Scientist: The target is a STAS domain-containing protein from Rhizobiaceae: MTADRKYKDVVKLPNSLVIKNMSEVHGIIHVRLTESPEITLEIPEDAEADLSFVQLVESARMDARAAGKTMRLASPATGSVLKVLKRGGFTDAQSAEDAQFWLHQEVRV

The starting binder is a nanobody: QLQLVESGGGLVQAGGSMRLSCAASRNSNIVAMGWHRQAPGKQRELVAKIVNGLIYYADSVKGRFTISRDNTKNTVYLQMNSLKVEDTAVYYCAASIFGSFRKYWGQGTQVTVSS

Co-folded model of the target and the binder:
Amino acid sequence: MTADRKYKDVVKLPNSLVIKNMSEVHGIIHVRLTESPEITLEIPEDAEADLSFVQLVESARMDARAAGKTMRLASPATGSVLKVLKRGGFTDAQSAEDAQFWLHQEVRV
Amino acid sequence: QLQLVESGGGLVQAGGSMRLSCAASRNSNIVAMGWHRQAPGKQRELVAKIVNGLIYYADSVKGRFTISRDNTKNTVYLQMNSLKVEDTAVYYCAASIFGSFRKYWGQGTQVTVSS
């Protein structure tokens, strides 16, 4: 039974979340998704991100869901990550699930 | 599109050995390769995988199975020793490419362990 703790199995991501470092980021997330039924990603506030990071995380969300696993962020997206989400149109046409995952927001219908 | 072709399955006696192979249609950008299995009436489960050089095994196969990868041939292998009747399943190759967690699956190969 999953314990009633707020953040279990926290995964600290590196500051560089761009295509050039995506092999490392991919590996970190892949290992923890393999090992745990729940993971929480901690994105450094000053992390530098590009579209490849958002795409990687989105695919990881889909993989986790298919495997019955839970994936979340420790904090809502800010800074560079939020900027990438906005430029990619992720904030303009969000589902309730996407808004909760990336922004920790409820979307009222 | 990444295609995966398994080979090496078949019938083997308990206590015996078998080697599975999985060849991928291209070499570049494969981040992870591995094996899952599905016994009749059960969910597909991870058996072993290699992710950026890190190797993982299911508890049920540790010490008996060895996964390895030949990057020059786009091929992952599963050496299965000390086989048990419980290892009977369809074994599926799976792979992921750089930048995505999407899995590509092979067609599956039957492994039957008889007592």

With both chains numbered sequentially, rather than by an antibody scheme, where does it sit?

Colleague: On a helical surface formed by target residues from M22 to T34 and from Q55 to D63. The structures are modelled, and every effect on binding is an estimate that no experiment has tested. Each mutant is compared with the reference, the best design so far.

Scientist: Does K49->N in the binder's CDR2 leave binding unchanged?

Colleague: No, predicted binding goes down. K49 hydrogen-bonds to target H30 and T34 and rests against T34. The mutant has no reliable placement, plausibly because asparagine is too short to reach these partners.

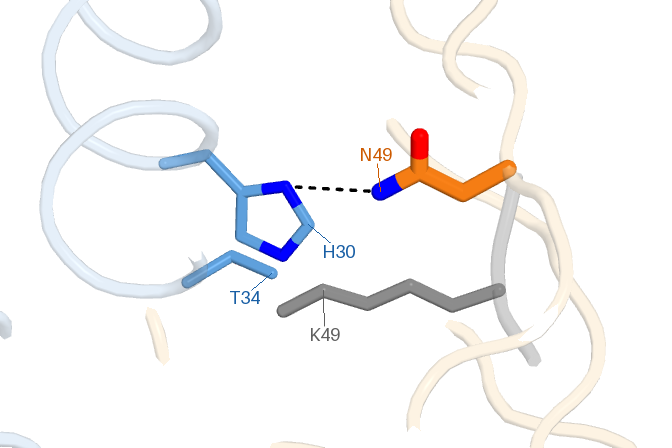
K49->N, with the old side chain gray, the new one orange, and target H30 and T34 blue. Here and below, any dashes link polar atoms that lie close in one sampled model; the text follows the consensus of the predictions, so the two can differ.

Scientist: Does S100->Y in CDR3 impair binding?

Colleague: Yes, predicted binding is severely impaired. S100 only grazes target H26, L56 and S59. With tyrosine the docking becomes uncertain, suggesting there is little room for a ring.

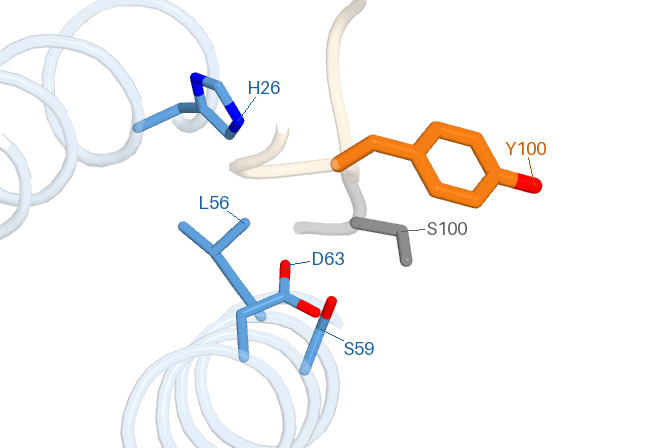
S100->Y with target H26, L56, S59 and D63.

Scientist: Does S100->D hurt or help?

Colleague: It is predicted to hurt badly, again with no dependable pose. Aspartate is fairly small, so bulk cannot be the whole story. Burying a charge beside target L56 may also be costly.

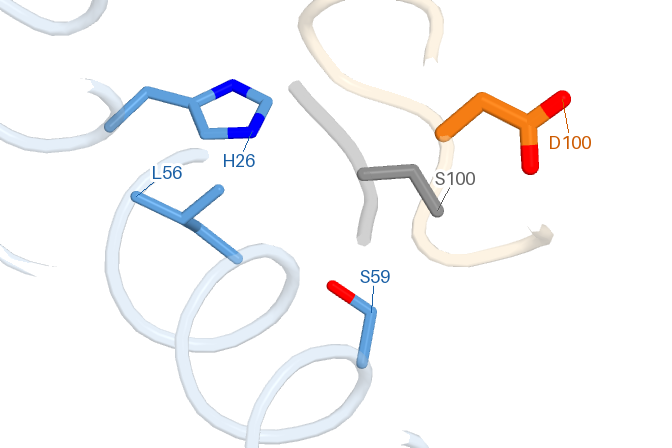
S100->D with target H26, L56 and S59.

Scientist: Does Y56->D in CDR2 leave binding unchanged?

Colleague: No, computed binding falls sharply. Y56 lies against target V31, T34 and E35 and hydrogen-bonds to E35. The mutant cannot be placed with confidence. Aspartate probably gives up nonpolar packing while bringing a negative charge near that glutamate.

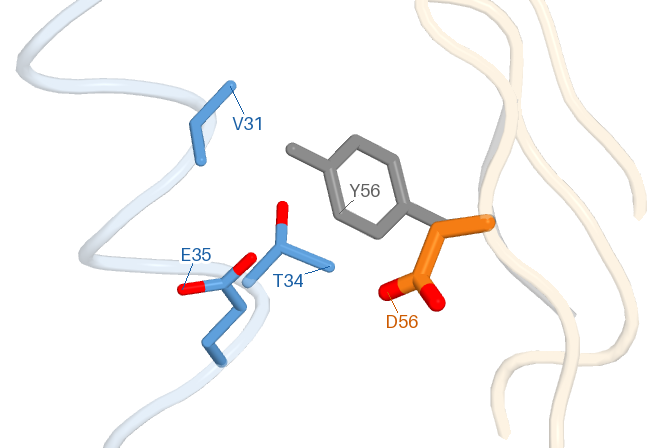
Y56->D with target V31, T34 and E35.

Scientist: Does Y56->I impair binding?

Colleague: No, it improves predicted binding and becomes the reference. Isoleucine keeps the packing on target V31 and T34 but loses E35. Elsewhere, binder V51 gains contact with target G27, and binder S100 a hydrogen bond to target S59. Nonpolar contact seems to matter more here than tyrosine's hydrogen bond.

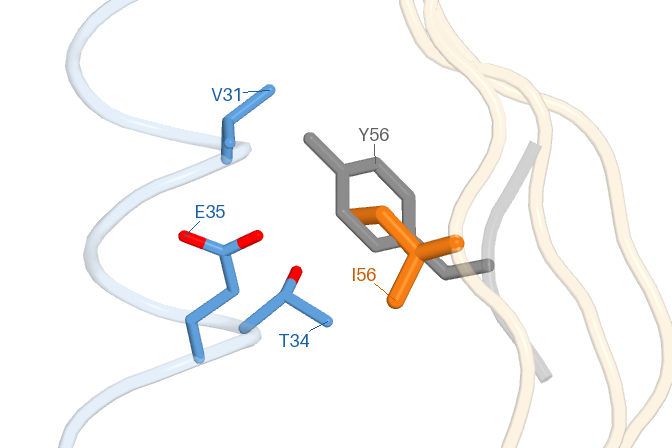
Y56->I with target V31, T34 and E35.

Scientist: Tell me whether F98->P in CDR3 hurts or helps.

Colleague: It is predicted to help greatly, and joins I56 in the reference. F98 touches target I19, M22 and S23, whereas proline touches only S23, and binder S100 loses a backbone hydrogen bond to target H26. These contacts do not explain the gain. Proline may hold the loop in a suitable shape by restricting its backbone.

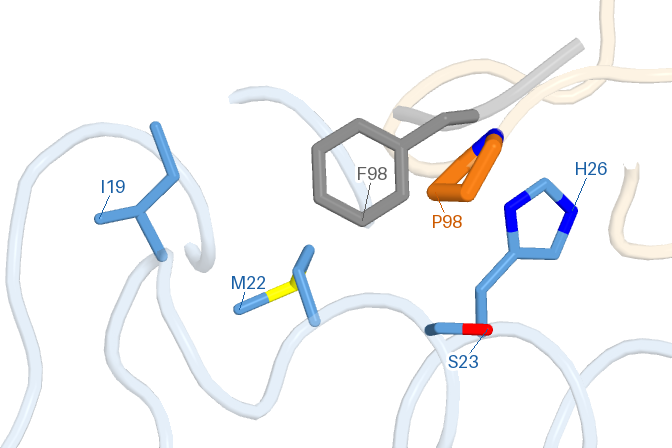
F98->P with target I19, M22, S23 and H26.

Scientist: Is binding unchanged by N52->G in CDR2?

Colleague: No, modelled binding drops steeply. N52 hydrogen-bonds to the backbone of target S23, and the mutant has no convincing pose. Glycine removes the amide and may also loosen the loop.

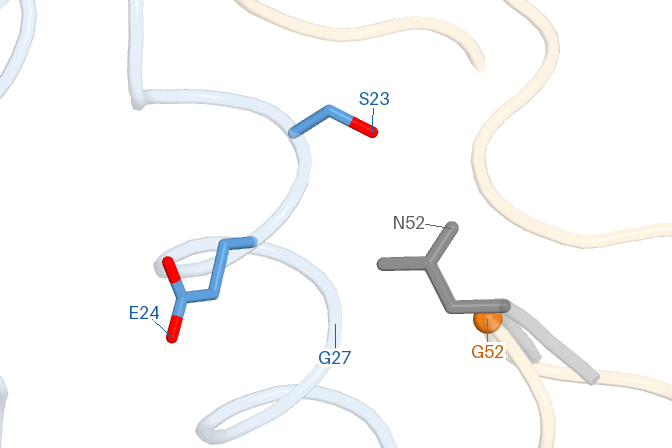
N52->G with target S23, E24 and G27.

Scientist: Does S96->I in CDR3 impair binding?

Colleague: Yes, heavily, by prediction. S96 just brushes target H26 and H30, while isoleucine meets target V31 and T34 with the nanobody docked differently. The larger, branched side chain probably does not fit the original arrangement.

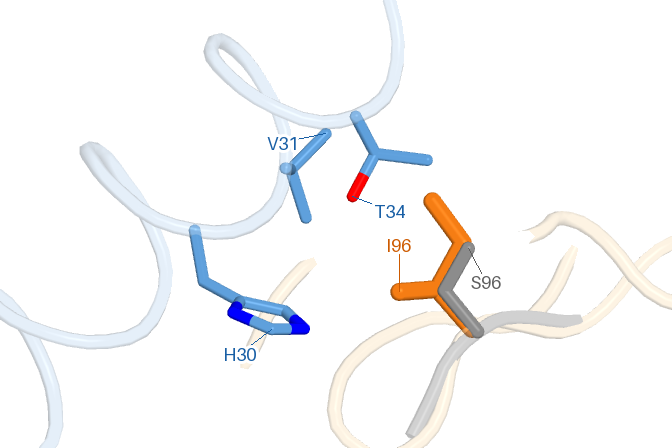
S96->I with target H30, V31 and T34.

Scientist: Does L54->F in CDR2 hurt or help?

Colleague: It hurts predicted binding greatly. L54 makes only glancing contact with target V31, yet phenylalanine leaves the pose uncertain. So light a contact does not account for the loss, though the large nonpolar ring may fit poorly.

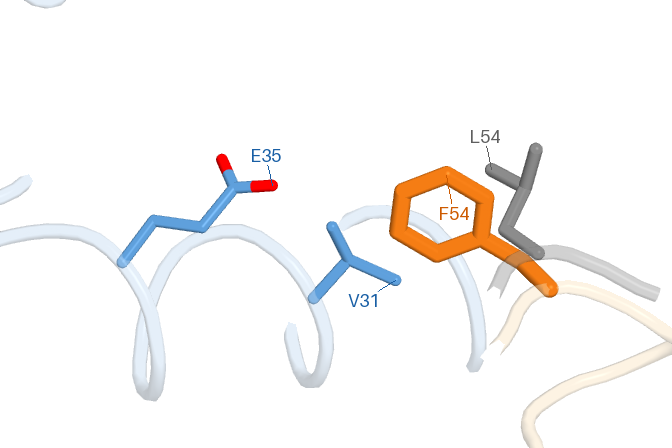
L54->F with target V31 and E35.

Scientist: Does F101->Y in CDR3 leave binding unchanged?

Colleague: No, expected binding goes far down. F101 nestles among target H26, I29, H30, L56, S59, A60 and D63, and its backbone hydrogen-bonds to S59. Tyrosine adds only a hydroxyl, but no reliable pose remains. The pocket may lack either room or a partner for that polar group.

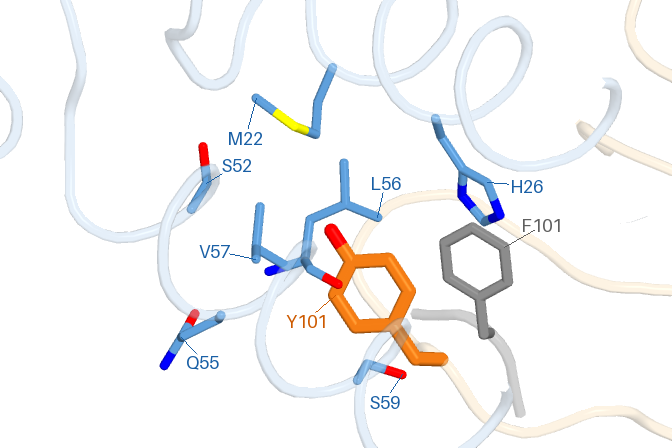
F101->Y with target M22, H26, Q55, L56 and S59.

Scientist: Does K103->N in CDR3 impair binding?

Colleague: Yes, predicted binding is impaired. K103 forms a salt bridge with target D63, whereas the shorter, neutral asparagine makes no lasting contact. Losing the charge pair is the likely cost.

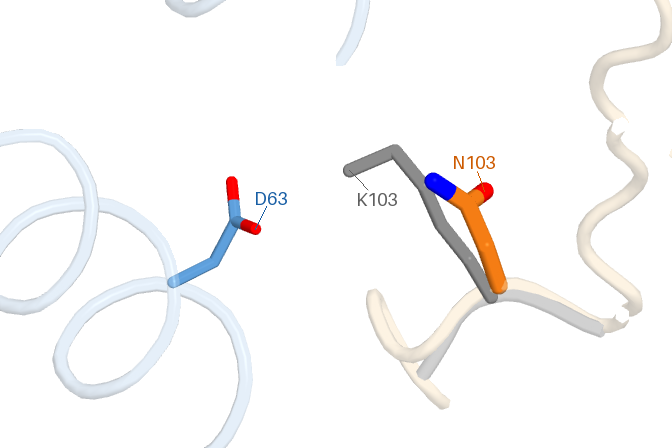
K103->N with target D63.

Scientist: Say whether G99->R in CDR3 hurts or helps.

Colleague: It is computed to hurt severely. The G99 backbone hydrogen-bonds to target H26, while arginine lies against target D63 in a different binding arrangement. The close approach to H26 may depend on having no side chain here.

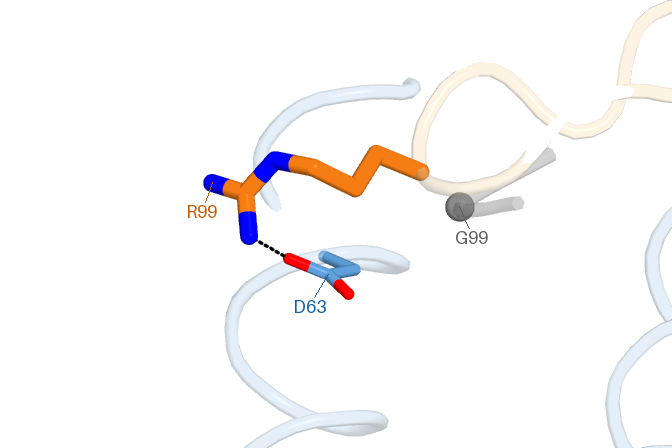
G99->R with target D63.

Scientist: Does A32->V in CDR1 leave binding unchanged?

Colleague: No, predicted binding goes up, and V32 enters the reference alongside I56 and P98. Alanine scarcely reaches target H30, but valine packs against it. Its extra methyl groups probably fill a small gap.

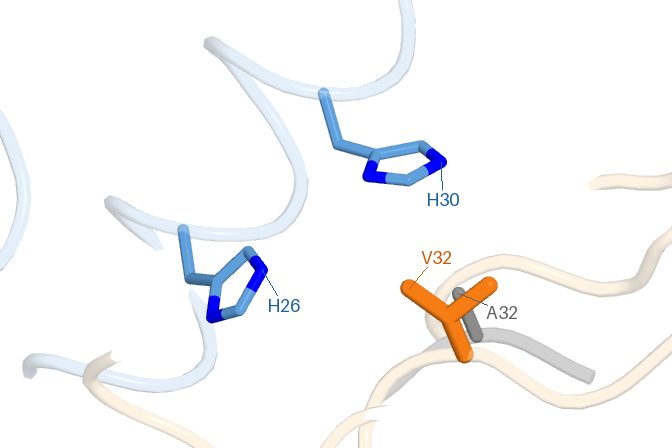
A32->V with target H26 and H30.

Scientist: Does L54->R impair binding?

Colleague: No, predicted binding stays about the same, so the reference keeps leucine. L54 now rests on target V31. Arginine preserves that contact and adds a salt bridge to target E35, while binder N52 gains a hydrogen bond to target S23. The cost of ordering a flexible side chain and stripping away its water may cancel the benefit.

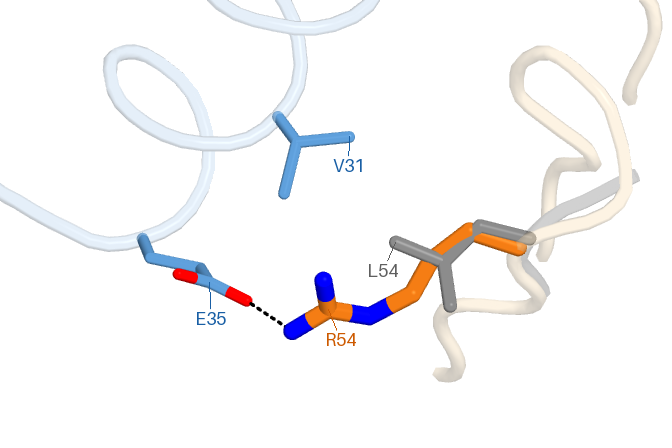
L54->R with target V31 and E35.

Scientist: Does N52->D hurt or help?

Colleague: It hurts modelled binding badly, leaving no trustworthy pose. Aspartate resembles asparagine in shape, but its side chain cannot donate a hydrogen bond, which the backbone of target S23 may require. Together with the glycine mutant, this points to a need for the amide.

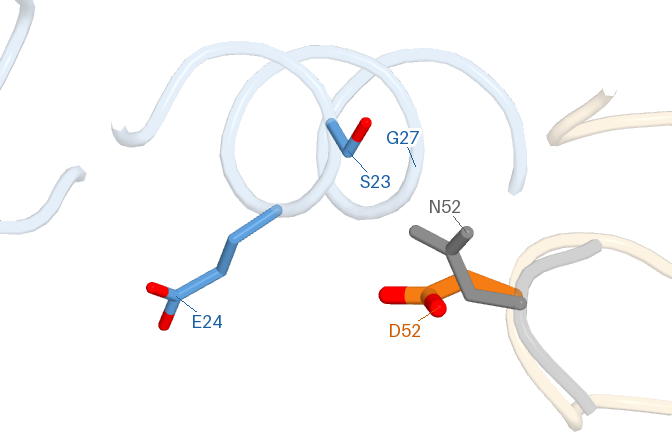
N52->D with target S23, E24 and G27.

Scientist: Is binding unchanged by F101->S?

Colleague: No, it is predicted to fall a long way, and the docking is uncertain. Serine presumably leaves the pocket around target I29, L56 and A60 unfilled. Given the tyrosine result, both size and nonpolar character seem to count.

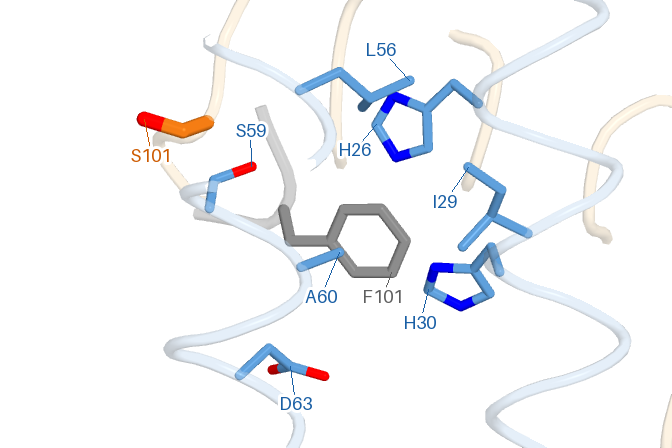
F101->S with target H26, I29, H30, L56, S59, A60 and D63.

Scientist: Does L54->H impair binding?

Colleague: No, computed binding is left roughly intact, and the reference stands. Histidine keeps the contact with target V31 and hydrogen-bonds to target E35. Like arginine, it offers that glutamate a polar partner, which phenylalanine cannot. That may explain the difference, although the phenylalanine mutant comes from an earlier reference.

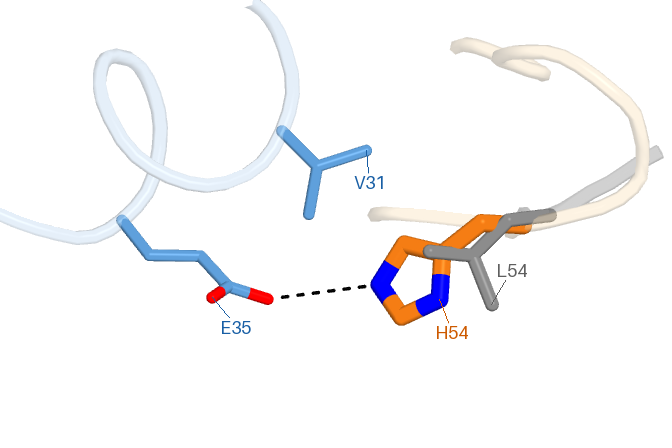
L54->H with target V31 and E35.

Scientist: Does I56->D hurt or help?

Colleague: It is expected to hurt greatly. I56 covers target V31 and T34, and aspartate again gives no secure placement. A carboxylate seems ill suited to this largely nonpolar patch beside target E35.

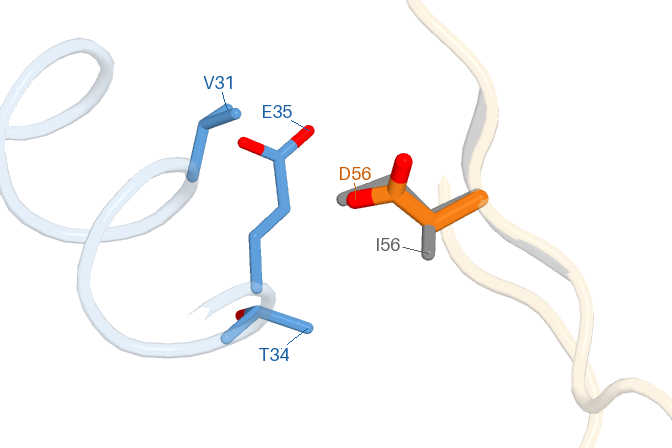
I56->D with target V31, T34 and E35.

Scientist: Does P98->Y leave binding unchanged?

Colleague: No, predicted binding drops sharply. Proline touches only target S23, whereas tyrosine lies against I19, M22 and S23 and hydrogen-bonds to the I19 backbone. As with phenylalanine, the broader contact does not explain the ranking, which fits the idea that proline acts through loop shape.

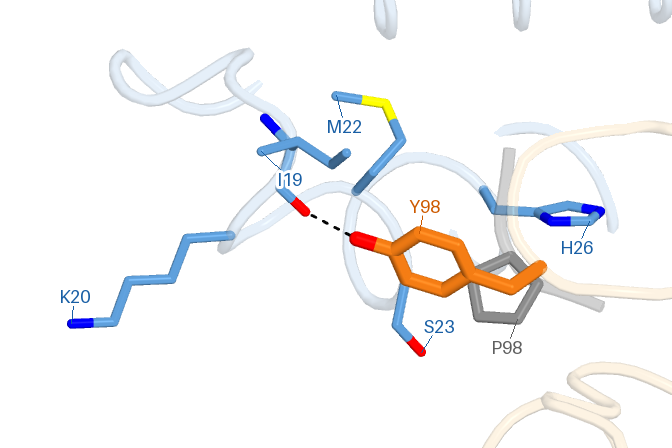
P98->Y with target I19, K20, M22, S23 and H26.

Scientist: Which design ranks best overall?

Colleague: The one carrying A32->V, Y56->I and F98->P, predicted to bind far better than the start and modelled with a confident interface: QLQLVESGGGLVQAGGSMRLSCAASRNSNIVVMGWHRQAPGKQRELVAKIVNGLIIYADSVKGRFTISRDNTKNTVYLQMNSLKVEDTAVYYCAASIPGSFRKYWGQGTQVTVSS

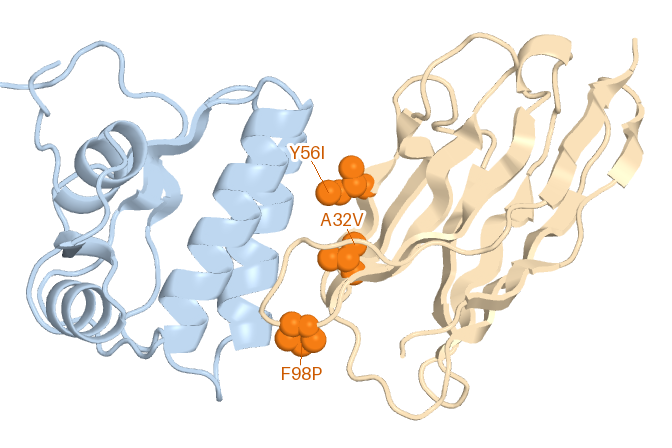
The final complex, with the target pale blue, the binder pale orange, and the side chains from A32->V, Y56->I and F98->P as orange spheres.

Scientist: What does this target want from a binder?

Colleague: The predictions favor phenylalanine at binder position 101, filling the pocket between the target's helices. Nearby they favor compact aliphatic side chains, with binder V32 and V51 against target H30, and binder I56 on target V31 and T34. The polar anchors are binder K49 to target H30 and T34, binder N52 to the backbone of target S23, and binder K103 to target D63. In CDR3 they prefer proline at 98 and small, neutral residues at 96, 99 and 100. Binder position 54 accepts leucine, arginine or histidine about equally.

In the binder, the predictions argue against aspartate at 52, 56 or 100, bulk at 96, 99 or 100, aromatic rings at 98, and phenylalanine at 54. They also disfavor trading either anchoring lysine for asparagine, removing the N52 amide, or putting even one hydroxyl on the F101 ring.